The target is a rhodanese-like domain-containing protein from Cyanophyceae (cyanobacteria), possibly just one domain of it.

Target sequence: MSGINEGIEAAKQPARQATPAPAKFDTVSSASDLKSRLDWGEPALTIIDVRDRDAFNEERIMGAVSMPSEELVDRAPETLEPNRDIYVYGDSDELTSQAAMQLSDAGFKKVSALRGGLPAWKAIGGTTEGRVR

The binder is a 118-residue nanobody, numbered sequentially rather than by an antibody scheme.

Starting sequence: QVQLQESGGGLVQAGGSLRLSCAASGSISSLNPMGWYRQAPGKEREFVAAINSNDFIIYADSVKGRFTISRDNAKNTVYLQMNSLKPEDTAVYYCAVWDRRLGRFAYWGQGTQVTVSS

A model of the two together, with the target as the first chain:
């Protein structure tokens, strides 16, 4: 029994060292970055949809919270935990980046603009919620 | 009242570099976020980059790795170093300053033309 255990222990360490380092949480993230983290079951993520409520109700990233950009400054401090990783998306990369800046300027340290928004999320097979037809 | 003064635009060949500057003056806090937008002929204005006083920086995907935004808080001045310029970077570049009460960029300069030839 002893020889097998030693080989198993050695194989675990070298295999992990050979893999590329995972992407870090950056101020801009891809849909793939977010989906990978959600697929691993990370519980400390917040997804903020800053589009109009009509767009949110029609279809959104699964688990997203509606916070339209005009309400973001007032509502985020009252509802969001400042030490969670926050992903934000809007109708365009411009609006998304503006929303990320709003959150950062309000004191949130871990904010990422989700590149390509809902369309990019759907393109990689991300799960959505919304009105069923 | 806020005044924004852009400089550093011009004509450059593809692969070249330019450095834009924008000085903000008037009744604006040096802690306000600053950024750059651009508008090419026939296109909507688009976000390029922004920086706040705590060095939170965002780039548009199209410029990440080629452009670097920085600021001098004492001078209320933001810079955009543009490297590896491409013809599709041709646009009027607008400096923008954040209004904290509105929670968005609300003050814009007159713009500076950047033209990248093939």
């Amino acid at each position: 029994m002893s020889g097998i255990n030693e080989g198993i222990e050695a194989a675990k360490q070298p295999a992990r060292q050979a893999t590329p380092a995972p992407a870090k949480f950056d101020t801009v993230s891809s849909a793939s970055d977010l989906k990978s983290r959600l697929d691993w079951g990370e519980p400390a993520l917040t997804i903020i949809d800053v589009r109009d409520r009509d767009a949110f109700n029609e279809e959104r990233i699964m688990g997203a919270v509606s916070m339209p950009s005009e309400e973001l400054v007032d509502r985020a401090p009252e509802t969001l935990e400042p030490n969670r990783d926050i992903y934000v998306y809007g109708d365009s990369d411009e609006l998304t980046s503006q929303a990320a800046m709003q959150l950062s300027d309000a004191g949130f340290k871990k904010v990422s603009a989700l590149r390509g928004g809902l369309p990019a999320w759907k393109a990689i097979g991300g799960t959505t919620e919304g009105r069923v037809r | 009242q806020v005044q924004l003064q852009e400089s550093g635009g011009g004509l450059v060949q593809a692969g070249g570099s330019l450095r834009l500057s924008c000085a903000a003056s008037g009744s604006i806090s040096s802690l306000n976020p600053m950024g750059w937008y651009r508008q090419a002929p026939g296109k909507e204005r688009e976000f390029v980059a922004a920086i706040n006083s705590n060095d939170f920086i965002i780039y548009a995907d199209s410029v990440k790795g080629r452009f670097t935004i920085s600021r001098d808080n004492a001078k209320n001045t933001v810079y955009l170093q543009m490297n590896s310029l491409k013809p599709e970077d041709t646009a009027v570049y607008y400096c923008a300053v954040w209004d904290r009460r509105l929670g968005r960029f609300a003050y814009w300069g007159q713009g500076t033309q950047v033209t990248v030839s093939s």

The site centers on a helical stretch of the target, D93 to D105, with M101 exposed among mostly polar residues. Nearby are strand residues V111 to A113 and loop residues D26 to V28, K109 and R115. All structures and binding effects here are computed, and only experiments could confirm them. Each mutant is built on the current lead, initially the starting design, and compared with it.

## Mutant 1: I58→F

Binder I58, in CDR2, rests against target S97. Following I58→F, the nanobody is predicted to bind more weakly. No reliable pose emerges, so I can only suggest that a rigid ring is too bulky here. I58 stays.

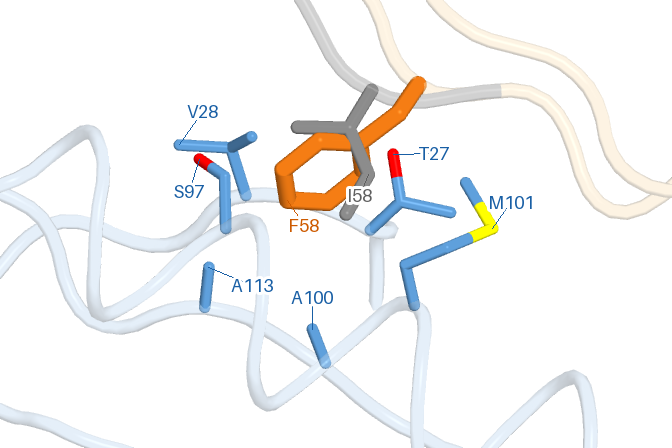
I58→F near target S97 and M101, with the old side chain gray, the new one orange and target residues blue. The close-ups each come from a single predicted structure, whose polar contacts are dashed; some don't hold up in repeat predictions, and the text doesn't count them.

## Mutant 2: F56→L

Binder F56, also in CDR2, lies against target T27, A100, M101, S104 and V111. With F56→L, the modelled association deteriorates. The binding mode becomes uncertain, perhaps because leucine cannot cover this patch as a flat ring does. The lead keeps F56.

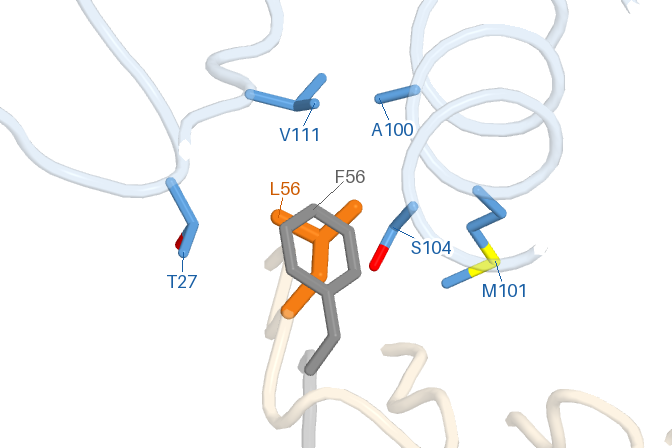
F56→L with target T27, A100, M101, S104 and V111.

## Mutant 3: I51→V/N52→L

In CDR2, I51 only grazes target M101, while N52 packs against it and hydrogen-bonds to target S104. Swapping in I51→V/N52→L is expected to leave a weaker binder, and both are dropped. There is no trustworthy pose. Leucine cannot make asparagine's hydrogen bond and may crowd the helix, but the two mutations cannot be separated.

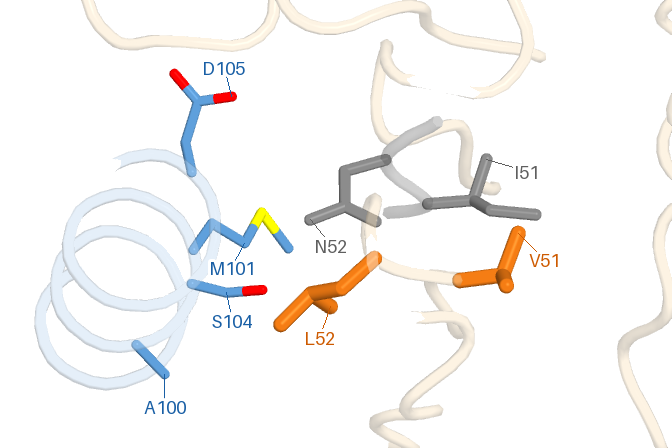
I51→V/N52→L beside target M101, S104 and D105.

## Mutant 4: W98→F

Binder W98, in CDR3, sits on target Q98, M101 and Q102. The prediction for W98→F is strongly affinity-enhancing, making this the current lead. Phenylalanine touches the same residues, so the contacts do not explain the gain. The smaller ring may simply settle more easily in this background.

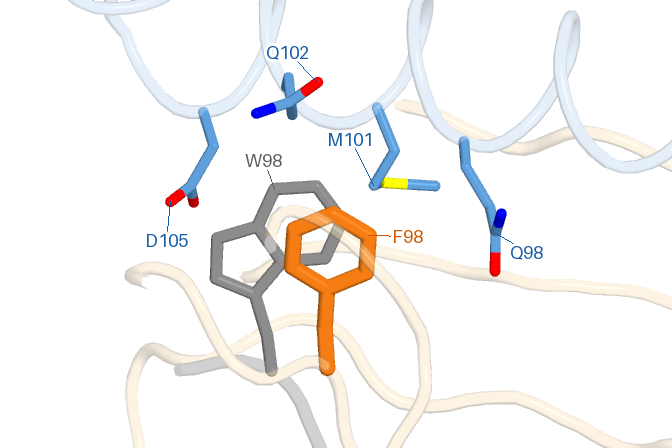
W98→F against target Q98, M101 and Q102.

## Mutant 5: P33→I/F56→L

P33, in CDR1, contacts target M101 and D105, and F56 covers the patch between target T27 and V111. Following P33→I/F56→L, predicted binding is weaker, so neither is kept.

The pose shifts, with I33 on target M101 and Q102 and L56 reaching only M101 and S104. New contacts form, including a hydrogen bond from binder S53 to target D105. However, binder I57 loses its backbone hydrogen bond to T27, and the salt bridges from binder D61 to R115 and binder R100 to D105 break. Those losses probably outweigh the gains.

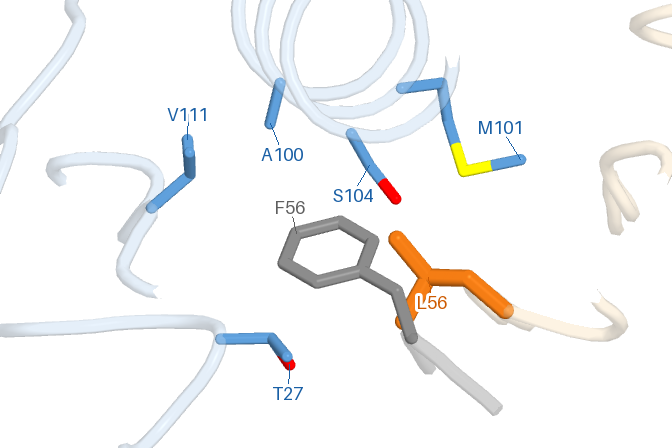
The F56→L mutation of this pair, with target T27, M101, S104 and V111.

## Mutant 6: Y59→W/F105→H

Y59, in CDR2, brushes target V28, and F105, in CDR3, makes a backbone hydrogen bond to target Q98. With Y59→W/F105→H, the computed association deteriorates sharply, and the lead stands. Without a dependable pose, either the added bulk at 59 or the more polar ring at 105 could be responsible.

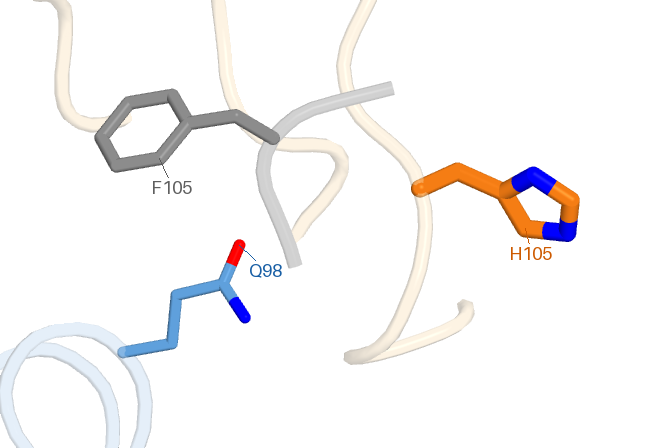
F105→H near target Q98, with the mutant overlaid on the earlier pose.

## Mutant 7: A50→I

Binder A50, in CDR2, hardly reaches target M101. Swapping in A50→I gives a stronger predicted binder and a new lead. Isoleucine packs against target S97 and M101, and binder N52 gains a hydrogen bond to target D105. The likely reason is that a larger side chain fills space alanine leaves empty against the helix.

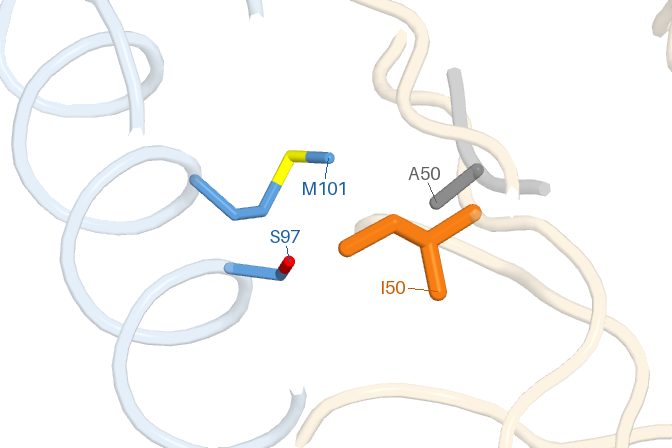
A50→I facing target S97 and M101.

## Mutant 8: L31→G/N52→G

L31, in CDR1, has no consistent target contact. N52 touches target M101 and now hydrogen-bonds to both S104 and D105. L31→G/N52→G is computed to be affinity-enhancing, and both carry forward.

G31 still makes no steady contact, and G52 only skims M101. Binder F47 gains packing on target S97 and binder R100 on D105, while binder Y37 loses a hydrogen bond to E94. N52's hydrogen bonds are evidently dispensable here. Extra room or flexibility may help the loops settle, though neither glycine can be credited alone.

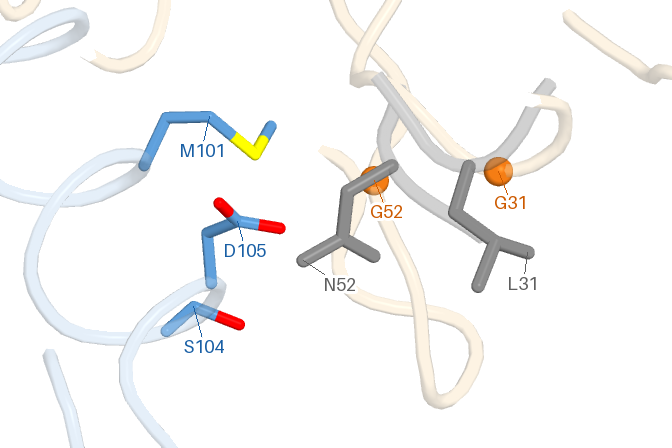
L31→G/N52→G with target M101, S104 and D105.

## Mutant 9: F105→W

Binder F105 now packs against target Q98 as well as bonding to it through the backbone. Following F105→W, the nanobody is expected to bind more weakly, so F105 remains. Tryptophan contacts target M101 instead and gives up both Q98 interactions. Binder S53 gains a hydrogen bond to D105 and binder F98 packs on Q98, apparently without making up for the loss.

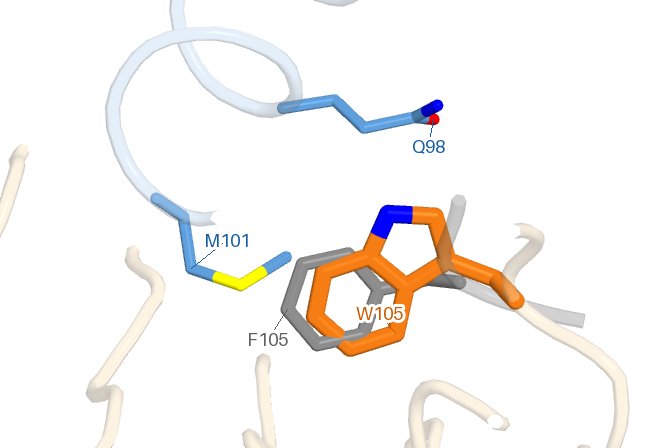
F105→W beside target Q98 and M101.

## Mutant 10: G52→V/F105→L

Binder G52 lightly touches target M101, and binder F105 holds target Q98. With G52→V/F105→L, the modelled association becomes much worse, and the pair is discarded. No convincing pose is found. Valine could crowd the space glycine leaves, leucine could be a poor substitute for the ring, or both.

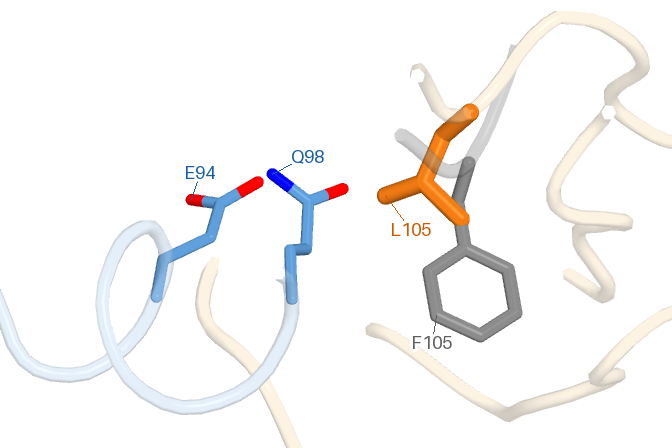
F105→L near target E94 and Q98, with the mutant overlaid on the earlier pose.

## Mutant 11: F105→Y

This mutation adds a hydroxyl to binder F105, which both packs and hydrogen-bonds with target Q98. Swapping in F105→Y is predicted to leave a much weaker binder, so the lead is unchanged. Tyrosine still lies against Q98, but the backbone hydrogen bond is gone. The hydroxyl may nudge CDR3 out of place, although the contacts hardly account for so large a drop.

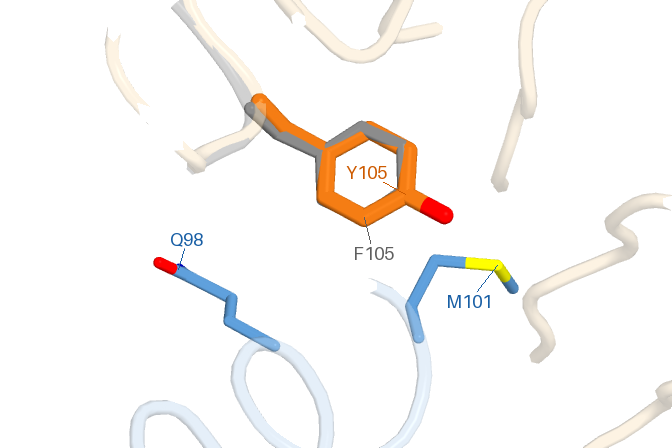
F105→Y beside target Q98 and M101.

## Mutant 12: F98→W

Binder F98 currently contacts target M101 and Q102, and this mutation restores the original tryptophan. The prediction for F98→W is roughly affinity-neutral, and F98 is retained. Tryptophan adds target Q98, and binder G103 forms a backbone hydrogen bond to Q102, while binder F105 loses its hold on Q98. The trade seems to cancel out. Phenylalanine's large advantage in mutant 4 therefore appears to depend on the surrounding sequence.

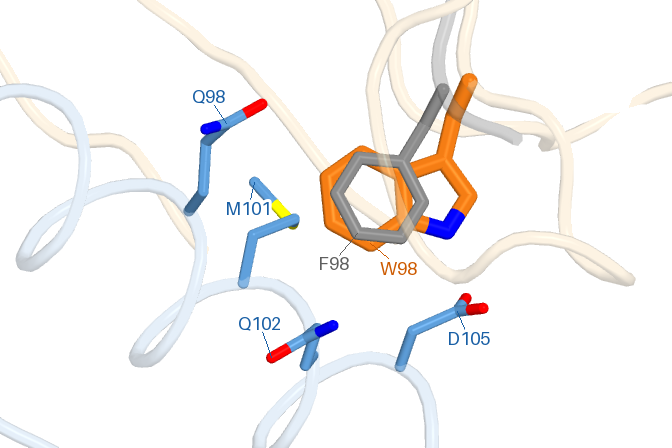
F98→W against target Q98, M101 and Q102.

## Mutant 13: R104→L/F105→T

In CDR3, R104 makes only glancing contact with target Q98, the residue F105 packs against and bonds to. Following R104→L/F105→T, computed binding is weaker, and neither is adopted. The nanobody docks differently, with L104 on target F25, D26 and T27, and T105 just reaching K109. Trading a charge and a ring for leucine and threonine may let CDR3 favor another, less rewarding patch.

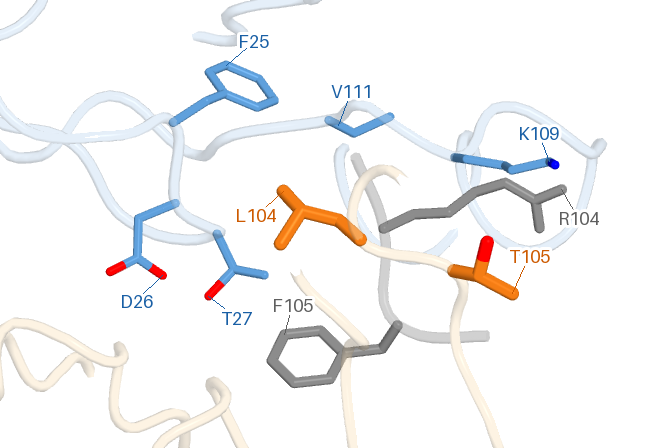
R104→L/F105→T near target F25, D26, T27 and K109, with the earlier binder overlaid on the mutant's pose.

## Mutant 14: I50→H/F56→Y

Binder I50 packs against target S97 and M101, and binder F56 against T27, A100, M101, S104 and V111. With I50→H/F56→Y, the predicted association improves, and this becomes the current lead.

H50 stays on M101 and hydrogen-bonds to S97. Y56 keeps the ring's contacts and adds a hydrogen bond to the V111 backbone. Binder Y37 regains its bond to target E94, binder I58 reaches M101, and binder F98 trades M101 for Q98. Each new residue adds a polar partner while preserving packing, a plausible explanation, though their individual shares are unknown.

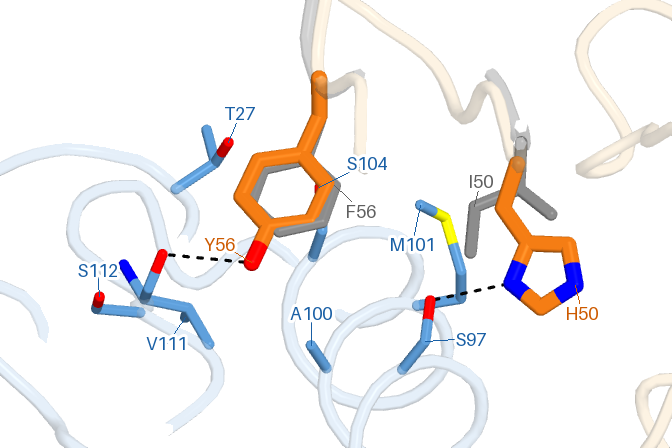
I50→H/F56→Y with target T27, S97, M101 and V111.

## Mutant 15: F98→E/G103→H

In CDR3, F98 rests on target Q98 and Q102, which G103 only brushes. Swapping in F98→E/G103→H is expected to leave a far weaker binder, so both are rejected. The pose is unresolved. Glutamate replaces a ring with negative charge near an already acidic helix, and histidine may restrict the loop, so either could be costly.

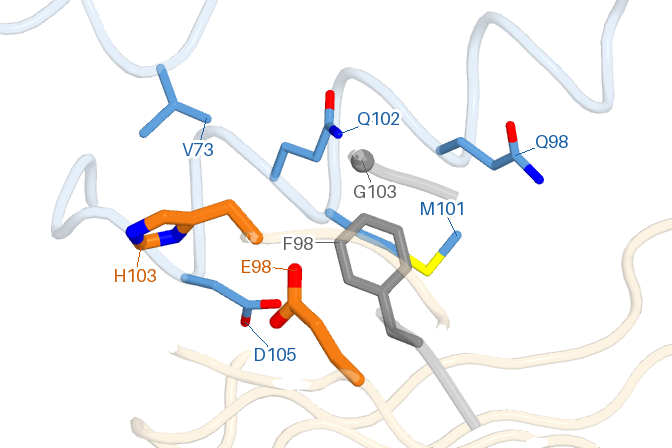
F98→E/G103→H near target Q98, M101, Q102 and D105.

## Mutant 16: Y56→W

Binder Y56 covers its patch beside target M101 and hydrogen-bonds to the V111 backbone. Y56→W is modelled as strongly affinity-reducing, and tyrosine stays.

Tryptophan keeps target T27, A100 and M101 but exchanges S104 and V111 for S97 and A113, losing the hydrogen bond. Binder F98 regains M101, but binder I57 loses its bond to T27, P33 leaves D105, F47 leaves S97, and K64 comes close to the like-charged target R115. The larger ring probably fits poorly and displaces its neighbors.

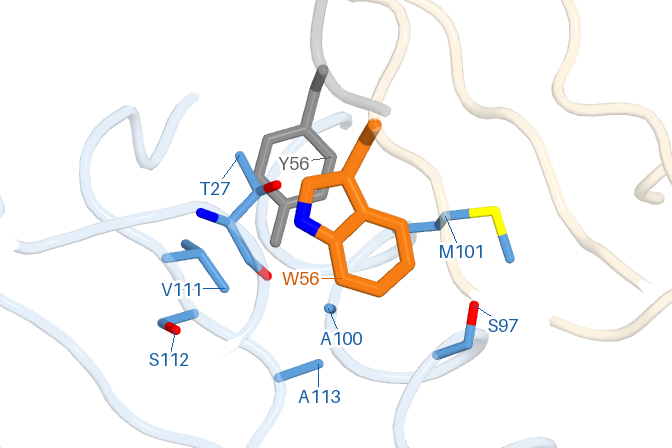
Y56→W with target T27, S97, M101, V111 and A113.

## What this target wants

The best design is mutant 14, carrying L31→G/A50→H/N52→G/F56→Y/W98→F relative to the start. Its predicted binding is far better, and its interface is confidently modelled.

Final sequence: QVQLQESGGGLVQAGGSLRLSCAASGSISSGNPMGWYRQAPGKEREFVAHIGSNDYIIYADSVKGRFTISRDNAKNTVYLQMNSLKPEDTAVYYCAVFDRRLGRFAYWGQGTQVTVSS

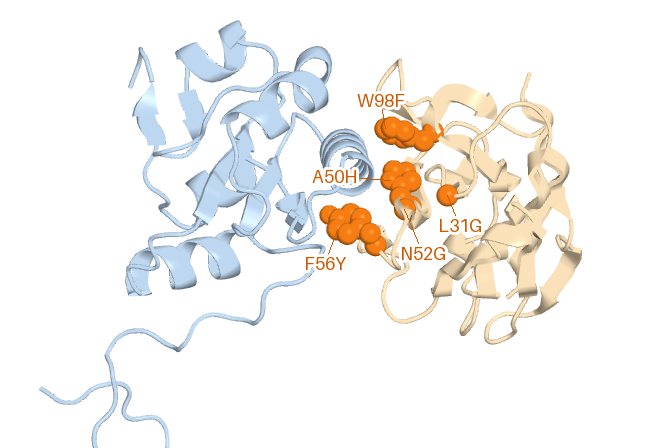
The final complex, with the target pale blue, the binder pale orange and side chains that differ from the start as orange spheres.

The predictions favor surrounding target M101 with binder P33, H50, Y56, I58 and F105, then securing the edges with polar contacts. Binder Y37 and F47 meet target E94, the I57 backbone bonds to T27, and D61 and R100 form salt bridges with target R115 and D105, respectively.

On the binder, position 56 favors a six-membered aromatic ring, with tyrosine's hydroxyl able to reach the target backbone. Position 50 favors something large enough to touch the helix, either isoleucine or, alongside Y56, histidine. Position 98 suits an aromatic residue, and 105 does best with phenylalanine against target Q98. Glycines at 31 and 52 are favored as a pair.

The predictions argue against leucine or tryptophan at 56, phenylalanine at 58, and tyrosine or tryptophan at 105. Branched hydrophobic residues at 52 and glutamate at 98 also look risky, although they appear only in double mutants.